The target was a ferritin-like domain-containing protein from Nitrospirota.

Target sequence: MPELNAVQGLLQGLLIEERQLSSAYTAYLPLLHPPVLREKIRGWVGEGWKHIEALEKEIEKRGAVAGRSAAPAPTDPASDETHDLLDFFFQKEERLYYSYQEALKRTEAEDLRSLLFRHLEEQKGHIAGIQNLYAEFLYY

Starting nanobody, numbered sequentially along the chain: QVQLQESGGGLVQAGGSLRLSCAASGNTSSIEDVGWYRQAPGKEREFVAAIISRGYTNYADSVKGRFTISRDNAKNTVYLQMNSLKPEDTAVYYCASDFGEYWGQGTQVTVSS

Here is the predicted structure of the unmutated complex.
């Protein structure tokens, strides 16, 4: 069962990172200005919760308990200025994207690969979305 | 359609404790994702603590170990228990829901040395 144990480790790691990103958005999105930027990002929080639920379900299907380990509190952004908040979100989105990419490389089961790929593509969309916000709202 | 009301602020000596409440009216699901923020005179509003769906919590580094956020769904209320208060905690404390769409009017916390 070595493949099963490795998959559990990957899923638990992704779950921790998804929860960290969700916490970061919940904490700092209310400080993001102007409000139109918050509106553009809000849907991503909902997608993140769906990712969390899906990962928990996959862990449980494989006979494990979804980890409740206290994820370290997310690090604070450099400041609450819009540029720093977007950088903060971008770094966490990018970290999660690469974690999904790595998990996909190590996963052979086709049903799980399809789920991981869907999550990867959604994270990629969030990264592109933040890049568009830089282009649209931060002309420095 | 959500109204948030903070209460529980006041004057307290350093080392003391206060418990803030954020009561929501209107949409009862408005307390699933709630954060506490504070603003000291001449400073920008900063994050303090948040409670999100399923009860996960997040704290600013400056308050970890001293502050505890909790939720009472029956009362549609979120609490911030503040222990070991310091003069640096002096601020107006606000709660927010729906990622900053709804804010309370704030409650003053003053910590004397």
């Amino acid at each position: 069962m070595p493949e099963l144990n490795a998959v559990q480790g990957l899923l638990q790691g992704l779950l921790i990172e998804e929860r960290q990103l969700s916490s970061a958005y919940t904490a700092y999105l209310p400080l993001l200005h102007p409000p139109v930027l918050r509106e553009k990002i809000r849907g991503w929080v909902g997608e993140g919760w769906k990712h969390i639920e899906a990962l928990e379900k996959e862990i449980e299907k494989r006979g494990a308990v979804a980890g409740r380990s206290a994820a370290p509190a997310p690090t604070d952004p450099a400041s609450d200025e819009t540029h720093d908040l977007l950088d903060f979100f971008f770094q966490k989105e990018e970290r999660l994207y690469y974690s999904y990419q790595e998990a996909l490389k190590r996963t052979e089961a086709e049903d799980l690969r399809s789920l991981l790929f869907r999550h990867l593509e959604e994270q990629k969309g969030h990264i592109a979305g933040i890049q568009n916000l830089y282009a649209e709202f931060l002309y420095y | 359609q959500v109204q948030l009301q903070e209460s529980g602020g006041g004057l307290v000596q350093a080392g003391g404790s206060l418990r803030l409440s954020c009561a929501a009216s209107g949409n009862t699901s408005s307390i699933e994702d709630v954060g506490w923020y504070r603003q000291a005179p001449g400073k920008e509003r900063e994050f303090v603590a948040a409670i999100i769906s399923r009860g996960y919590t997040n704290y600013a580094d400056s308050v970890k170990g001293r502050f505890t956020i909790s939720r009472d769904n029956a009362k549609n209320t979120v609490y911030l228990q503040m222990n070991s208060l310091k003069p640096e905690d002096t601020a107006v404390y606000y709660c927010a829901s729906d990622f900053g769409e709804y804010w309370g009017q704030g409650t003053q916390v003053t910590v004397s040395s």

All structures and effects on binding described here were predicted by computation, and none was measured in an experiment.

## Variant 1: positions 59 and 101

With Tyr59 changed to Lys and Glu101 to Gln, the binder was predicted to bind about as well as before. In CDR2, Tyr59 had only grazed target Ala73, and the lysine found no steady partner. In CDR3, the neutral glutamine reduced a salt bridge with target Arg42 to a faint contact, while framework Arg45 lost its hold on target Leu31. The salt bridge thus appeared dispensable. The starting design remained the parent sequence.

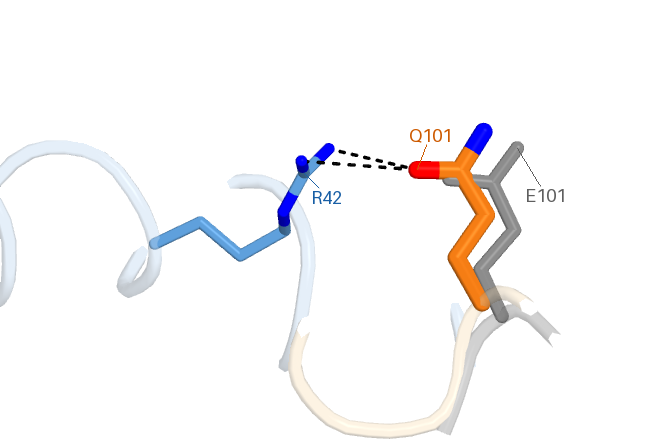
Glu101 to Gln is shown beside target Arg42, with the old side chain gray, the new one orange and the target blue. Dashes in these pictures mark polar contacts in a single prediction; the discussion ignores those that don't recur across predictions.

## Variant 2: positions 98 and 99

The CDR3 substitutions Asp98 to Trp and Phe99 to Leu gave a variant predicted to bind far worse. Asp98 had formed a salt bridge with target Arg42, and Phe99 had rested against target Thr26, Leu29, Arg42 and Val45. The variant could not be placed reliably on the target. A bulky indole may have been hard to accommodate, but neither substitution was tested alone.

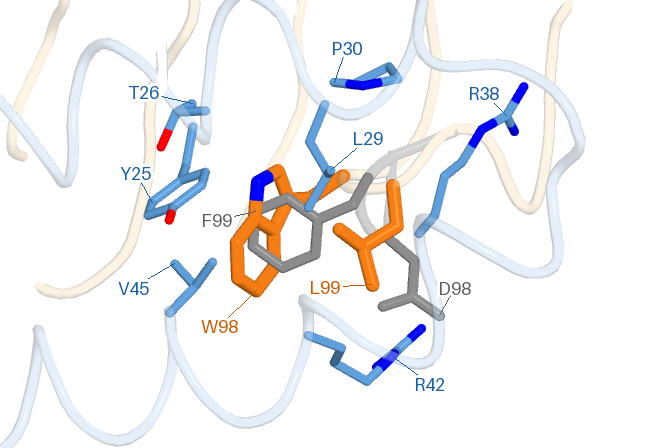
Asp98 to Trp and Phe99 to Leu are shown with target Thr26, Leu29, Arg42 and Val45.

## Variant 3: positions 52 and 99

Changing Ile52 to Glu and Phe99 to Glu produced a design predicted to bind better, which became the parent sequence. In CDR2, Ile52 had lain against target Thr26 and Trp49, whereas the glutamate hydrogen-bonded to the side chain and backbone of target Ser23. Glu99 retained contact with target Leu29 and Val45, presumably through its methylene groups. Binder Asp33 now met target Thr26, although binder Ser53 and Tyr56 lost their packing against target Trp49, as did binder Asn58 against target Ser23. The new hydrogen bonds, impossible for an isoleucine side chain, offered a plausible explanation, but the gain belonged to the pair.

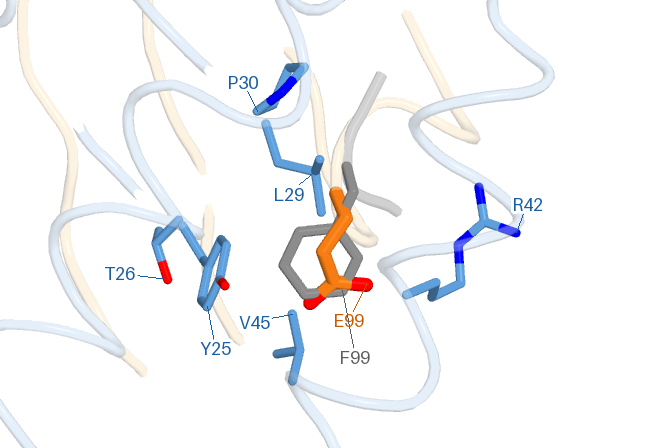
Phe99 to Glu is shown among target Thr26, Leu29, Arg42 and Val45.

## Variant 4: position 98

Asp98 to Glu left predicted binding essentially unchanged and was not retained. In the parent sequence, Asp98 now only brushed target Arg42. The glutamate reached that residue through a backbone hydrogen bond, so its longer acidic side chain seemed to add little.

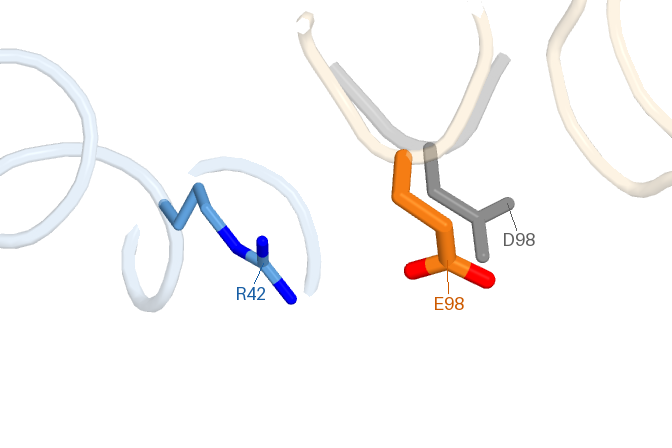
Asp98 to Glu is shown next to target Arg42.

## Variant 5: positions 52 and 54

A variant carrying Glu52 to Ile and Arg54 to Pro in CDR2 was predicted to bind worse. The hydrogen bonds to target Ser23 disappeared, and proline replaced neither the arginine's salt bridge with target Glu56 nor its contact with target Trp49. The binder adopted a different orientation, with its Ile52 against target Thr26, Leu29 and Pro30. This suggested that the polar contacts of CDR2 had helped to position it.

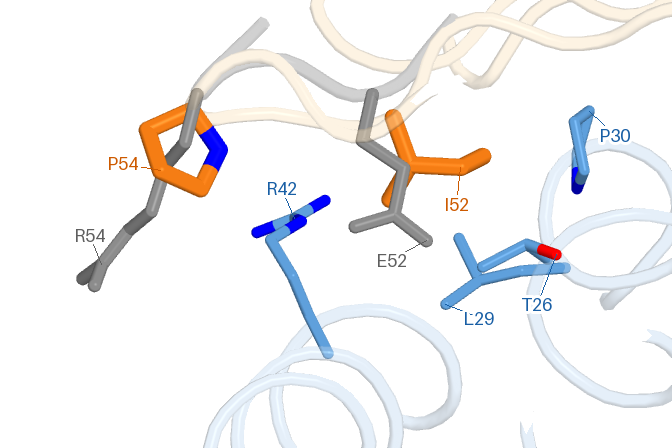
Glu52 to Ile and Arg54 to Pro are shown near target Thr26, Leu29 and Pro30, with the old binder superposed on the new pose.

## Variant 6: positions 52 and 54

When Glu52 to Ile was paired with Arg54 to Gly, the design was again predicted to bind worse. Binder Ile52 leaned on target Thr26 in place of bonding to target Ser23, the glycine made no lasting contact, and binder Asp33 parted from target Thr26. Since both flexible glycine and rigid proline accompanied a decline, loss of the parent's side chains seemed a likelier cause than backbone stiffness.

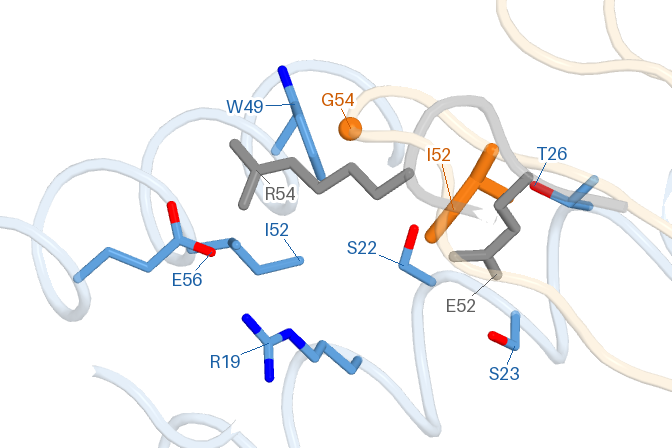
Glu52 to Ile and Arg54 to Gly are shown with target Ser23, Thr26, Trp49 and Glu56.

## Variant 7: positions 52 and 56

Far worse binding was predicted for Glu52 to Tyr combined with Tyr56 to Arg. Glu52 had bonded to target Ser23, while Tyr56, also in CDR2, had lain against target Arg19 and hydrogen-bonded to it. No dependable arrangement of the complex emerged. Crowding at position 52 and repulsion between the new arginine and target Arg19 were both possible causes.

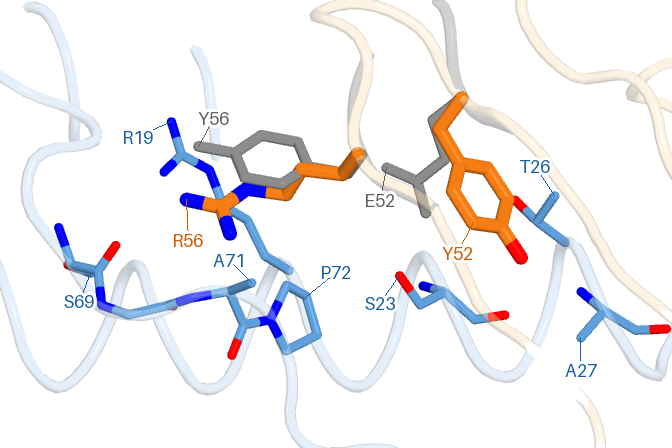
Glu52 to Tyr and Tyr56 to Arg are shown near target Arg19 and Ser23, with the variant superposed on the earlier pose.

## Variant 8: position 58

With the single CDR2 substitution Asn58 to His, the nanobody was predicted to bind far worse. The asparagine had lightly touched target Ser23, Ala27 and Pro74, and the histidine grazed only Ser23. Binder Arg54 also came near the like charge of target Arg68. That may have been unfavorable, but these modest changes did not explain so large a decline.

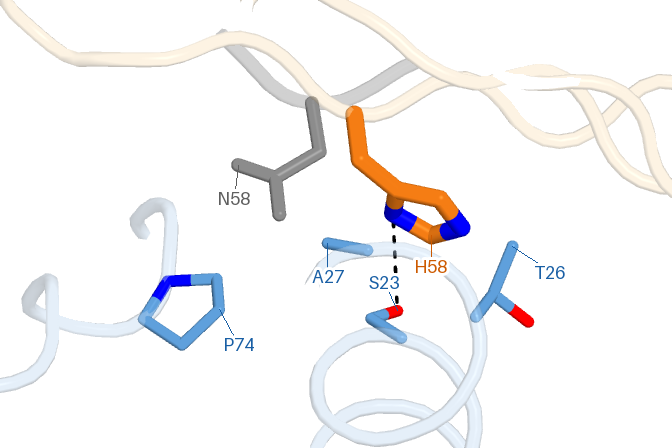
Asn58 to His is shown with target Ser23, Thr26, Ala27 and Pro74.

## Variant 9: position 100

Gly100 to Leu in CDR3 also yielded a variant predicted to bind far worse. The glycine had just reached target Pro30 and Arg38. Leucine made a backbone hydrogen bond with Arg38, but the binder shifted and its Glu99 left target Leu29 and Val45. New contacts from binder Glu52 to target Thr26, and from binder Tyr56 to target Trp49 and Glu56, did not compensate. Nor did the separation of binder Asp61 from target Asp76. Glycine's small size or backbone freedom probably helped the loop to seat.

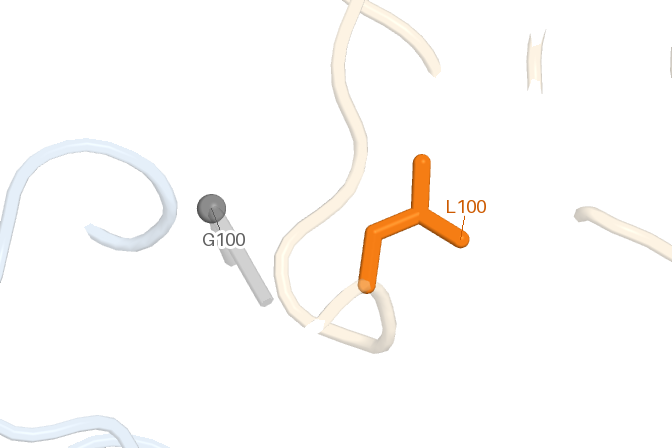
Gly100 to Leu is shown with the old binder superposed on the new pose and no target residue close enough to draw.

## Variant 10: positions 98 and 101

Exchanging Asp98 to Glu and Glu101 to Asp made no appreciable difference to predicted binding, and the parent sequence stood. Asp101 preserved the salt bridge with target Arg42, which Glu98 engaged through a backbone hydrogen bond. Binder Glu99 gained a backbone hydrogen bond with target Arg38 but lost contact with target Val45. The length of these acidic side chains appeared to matter little.

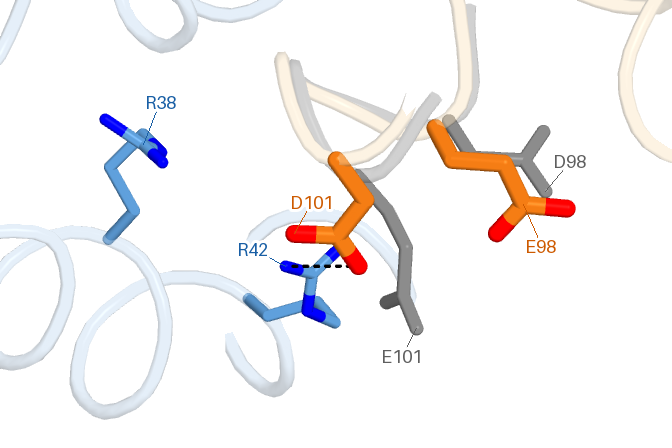
Asp98 to Glu and Glu101 to Asp are shown beside target Arg38 and Arg42.

## Variant 11: position 59

Tested alone, Tyr59 to Lys was predicted to leave binding much the same and was not carried forward. Neither side chain held a steady contact with the target, consistent with a position outside the working interface.

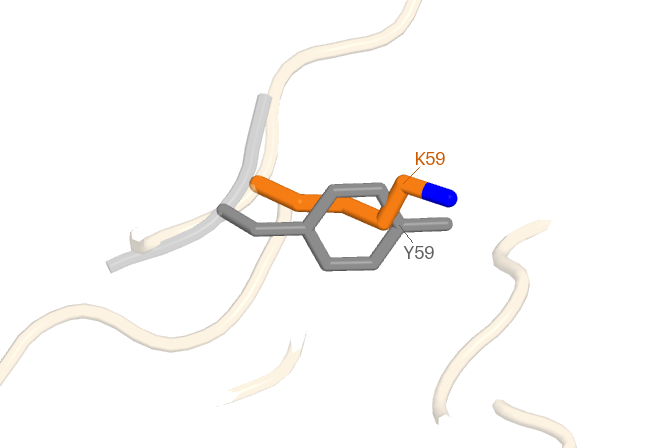
Tyr59 to Lys is shown with no target residue near enough to include.

## Variant 12: positions 53 and 101

The variant combining Ser53 to Lys with Glu101 to His was predicted to bind better and became the parent sequence. In CDR2, serine had scarcely reached target Trp49, whereas the longer lysine lay against it. His101 gave up the salt bridge with target Arg42 but packed against that residue and hydrogen-bonded to target Glu39. Either fuller coverage of the indole or the new polar contact could have accounted for the gain.

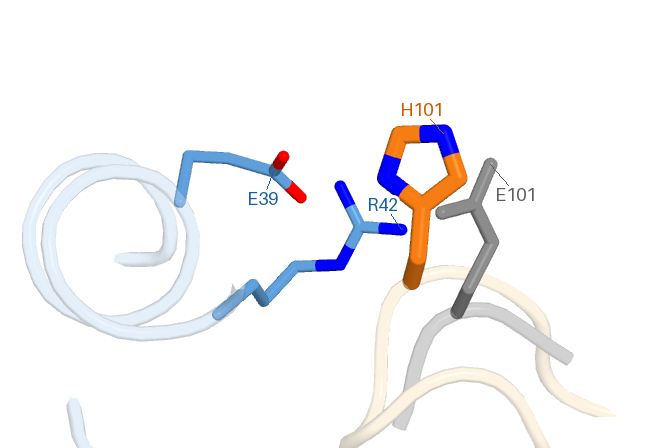
Glu101 to His is shown with target Glu39 and Arg42.

## Variant 13: positions 52 and 56

After Glu52 to Arg and Tyr56 to Arg, the design was predicted to bind far worse. Glu52 had fitted against target Ser23, Thr26 and Trp49, hydrogen-bonding to the serine, and Tyr56 had rested on target Arg19. The variant had no well-defined bound position. As in variant 7, a positive charge near target Arg19 was suspect, but its effect could not be separated from the loss of Glu52.

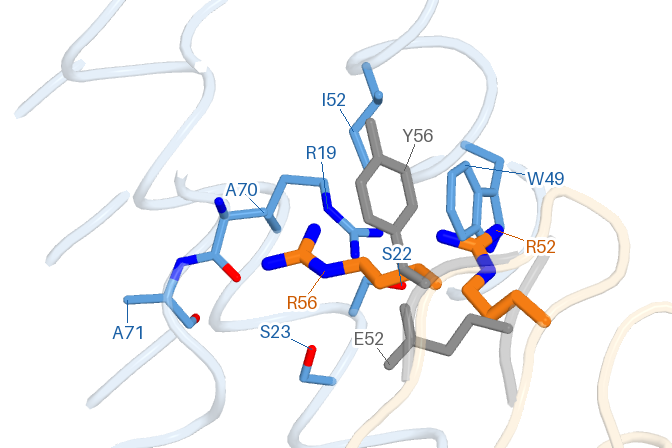
Glu52 to Arg and Tyr56 to Arg are shown near target Arg19, Ser23 and Trp49, with the variant superposed on the earlier pose.

## Variant 14: positions 33 and 99

Worse binding was predicted for Asp33 to Trp together with Glu99 to Pro. In CDR1, the tryptophan met target Thr26 as the aspartate had. Pro99 kept target Leu29 but traded target Val45 for Pro30. Binder Glu32 reached target Trp49, yet binder Glu52 and His101 lost their packing against target Thr26 and Arg42, respectively, and framework Glu44 approached the like charge of target Asp80. The substitutions seemed to disturb neighboring contacts more than they improved their own.

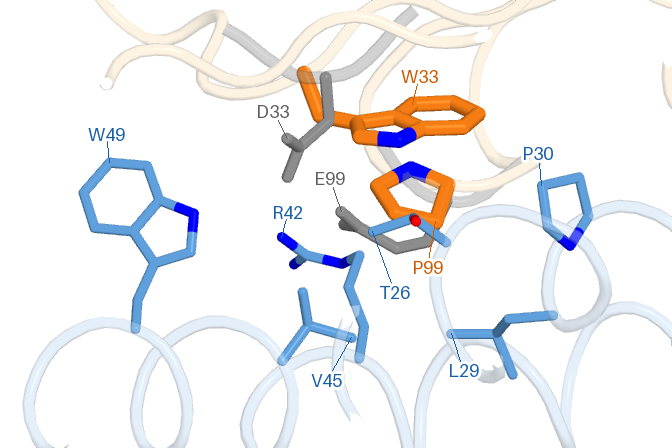
Asp33 to Trp and Glu99 to Pro are shown with target Thr26, Leu29, Pro30 and Val45.

## Variant 15: position 33

With Asp33 to Gln alone, the nanobody was predicted to bind better, and this became the parent sequence. Aspartate had simply rested against target Thr26, whereas glutamine hydrogen-bonded to it. The longer, neutral amide can both donate and accept hydrogen bonds, which probably suited the threonine hydroxyl.

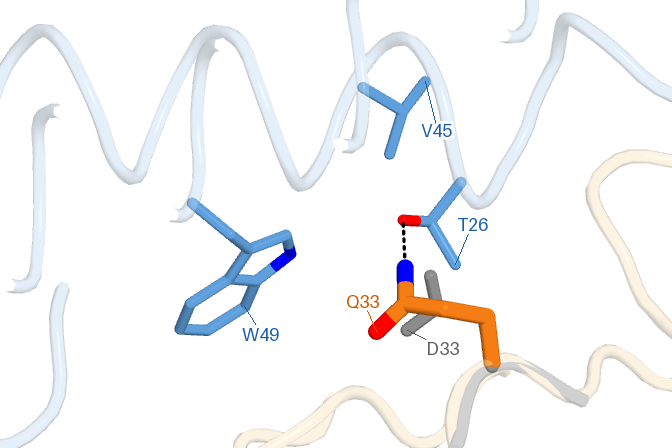
Asp33 to Gln is shown with target Thr26, Val45 and Trp49.

## Variant 16: positions 32 and 98

Glu32 to His and Asp98 to Pro gave a design predicted to bind far worse. In CDR1, His32 reached target Trp49 where glutamate had lacked a steady partner. Pro98 lost the backbone hydrogen bond with target Arg42 and only skimmed target Tyr25, Thr26, Leu29 and Pro30. Binder Glu52 gained a bond to the backbone of target Ser23, but binder Tyr56 and His101 no longer packed against target Trp49 and Arg42, respectively. Proline may have distorted CDR3, although its effect was not isolated.

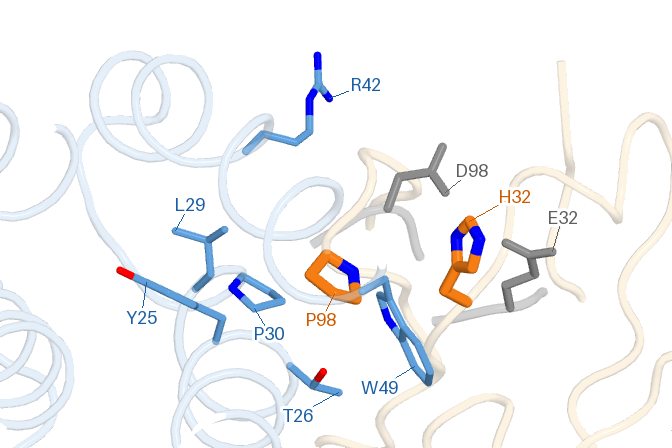
Glu32 to His and Asp98 to Pro are shown with target Thr26, Pro30, Arg42 and Trp49.

## Variant 17: positions 52 and 54

A variant with Glu52 to Asp and Arg54 to His was predicted to bind worse. The shorter aspartate still touched target Thr26 and Trp49 but lacked the hydrogen bonds to target Ser22 and Ser23. His54 stayed against target Trp49 without the arginine's salt bridges to target Glu53 and Glu56. Binder Tyr56 left target Trp49, and a new salt bridge between binder Glu99 and target Arg42 did not offset the losses. Reach and charge in CDR2 thus appeared to matter beyond packing alone.

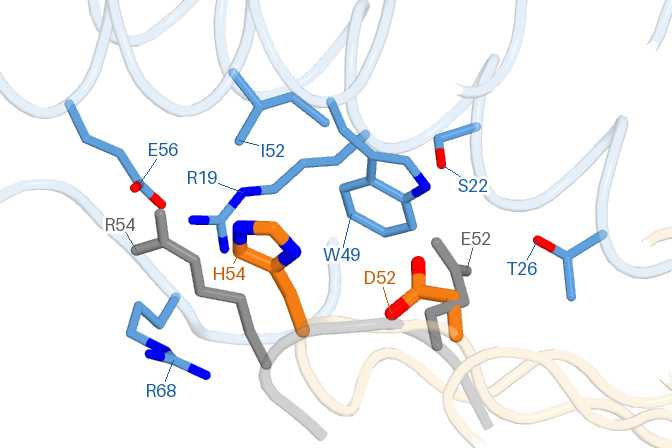
Glu52 to Asp and Arg54 to His are shown with target Ser22, Thr26, Trp49 and Glu56.

## The resulting design

The best design was variant 15, which carried Asp33 to Gln, Ile52 to Glu, Ser53 to Lys, Phe99 to Glu and Glu101 to His. It was predicted to bind far better than the starting nanobody, and its interface was modelled with confidence.

Final sequence: QVQLQESGGGLVQAGGSLRLSCAASGNTSSIEQVGWYRQAPGKEREFVAAIEKRGYTNYADSVKGRFTISRDNAKNTVYLQMNSLKPEDTAVYYCASDEGHYWGQGTQVTVSS

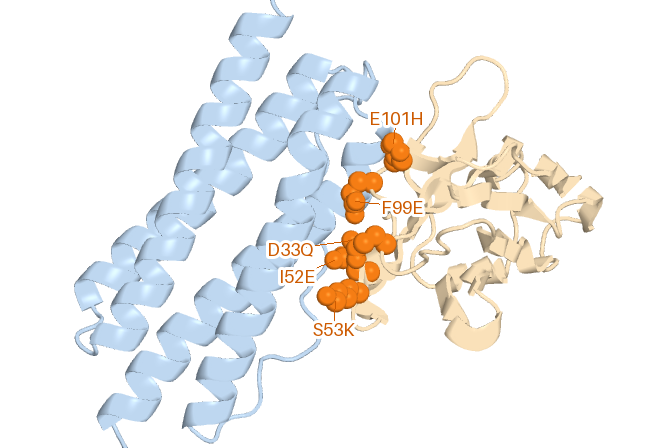
The whole final complex is shown with the target pale blue, the binder pale orange and the side chains that differ from the start as orange spheres.

The predictions favored polar side chains long enough to reach the target's helical hydroxyl groups: Gln33 for target Thr26, and Glu52 for target Ser22 and Ser23. They also favored long, basic residues at binder positions 53 and 54, which covered target Trp49 and paired with target Glu53 and, for Arg54, Glu56. Binder Tyr56 spanned target Arg19 and Trp49. In CDR3, the preferred combination was Asp or Glu at 98 beside target Arg42, Glu99 against target Leu29 and Val45, glycine at 100, and His101 meeting target Glu39 and Arg42. Framework Tyr37, Arg45, Phe47 and Trp103, never varied, covered the target from Thr26 to Leu31. Of the retained substitutions, only Gln33 was assessed alone.

The predictions disfavored His58 and Leu100 individually. They also disfavored every combination that removed Glu52 along with Arg54 or Tyr56, or that introduced proline or tryptophan into the contacting loops.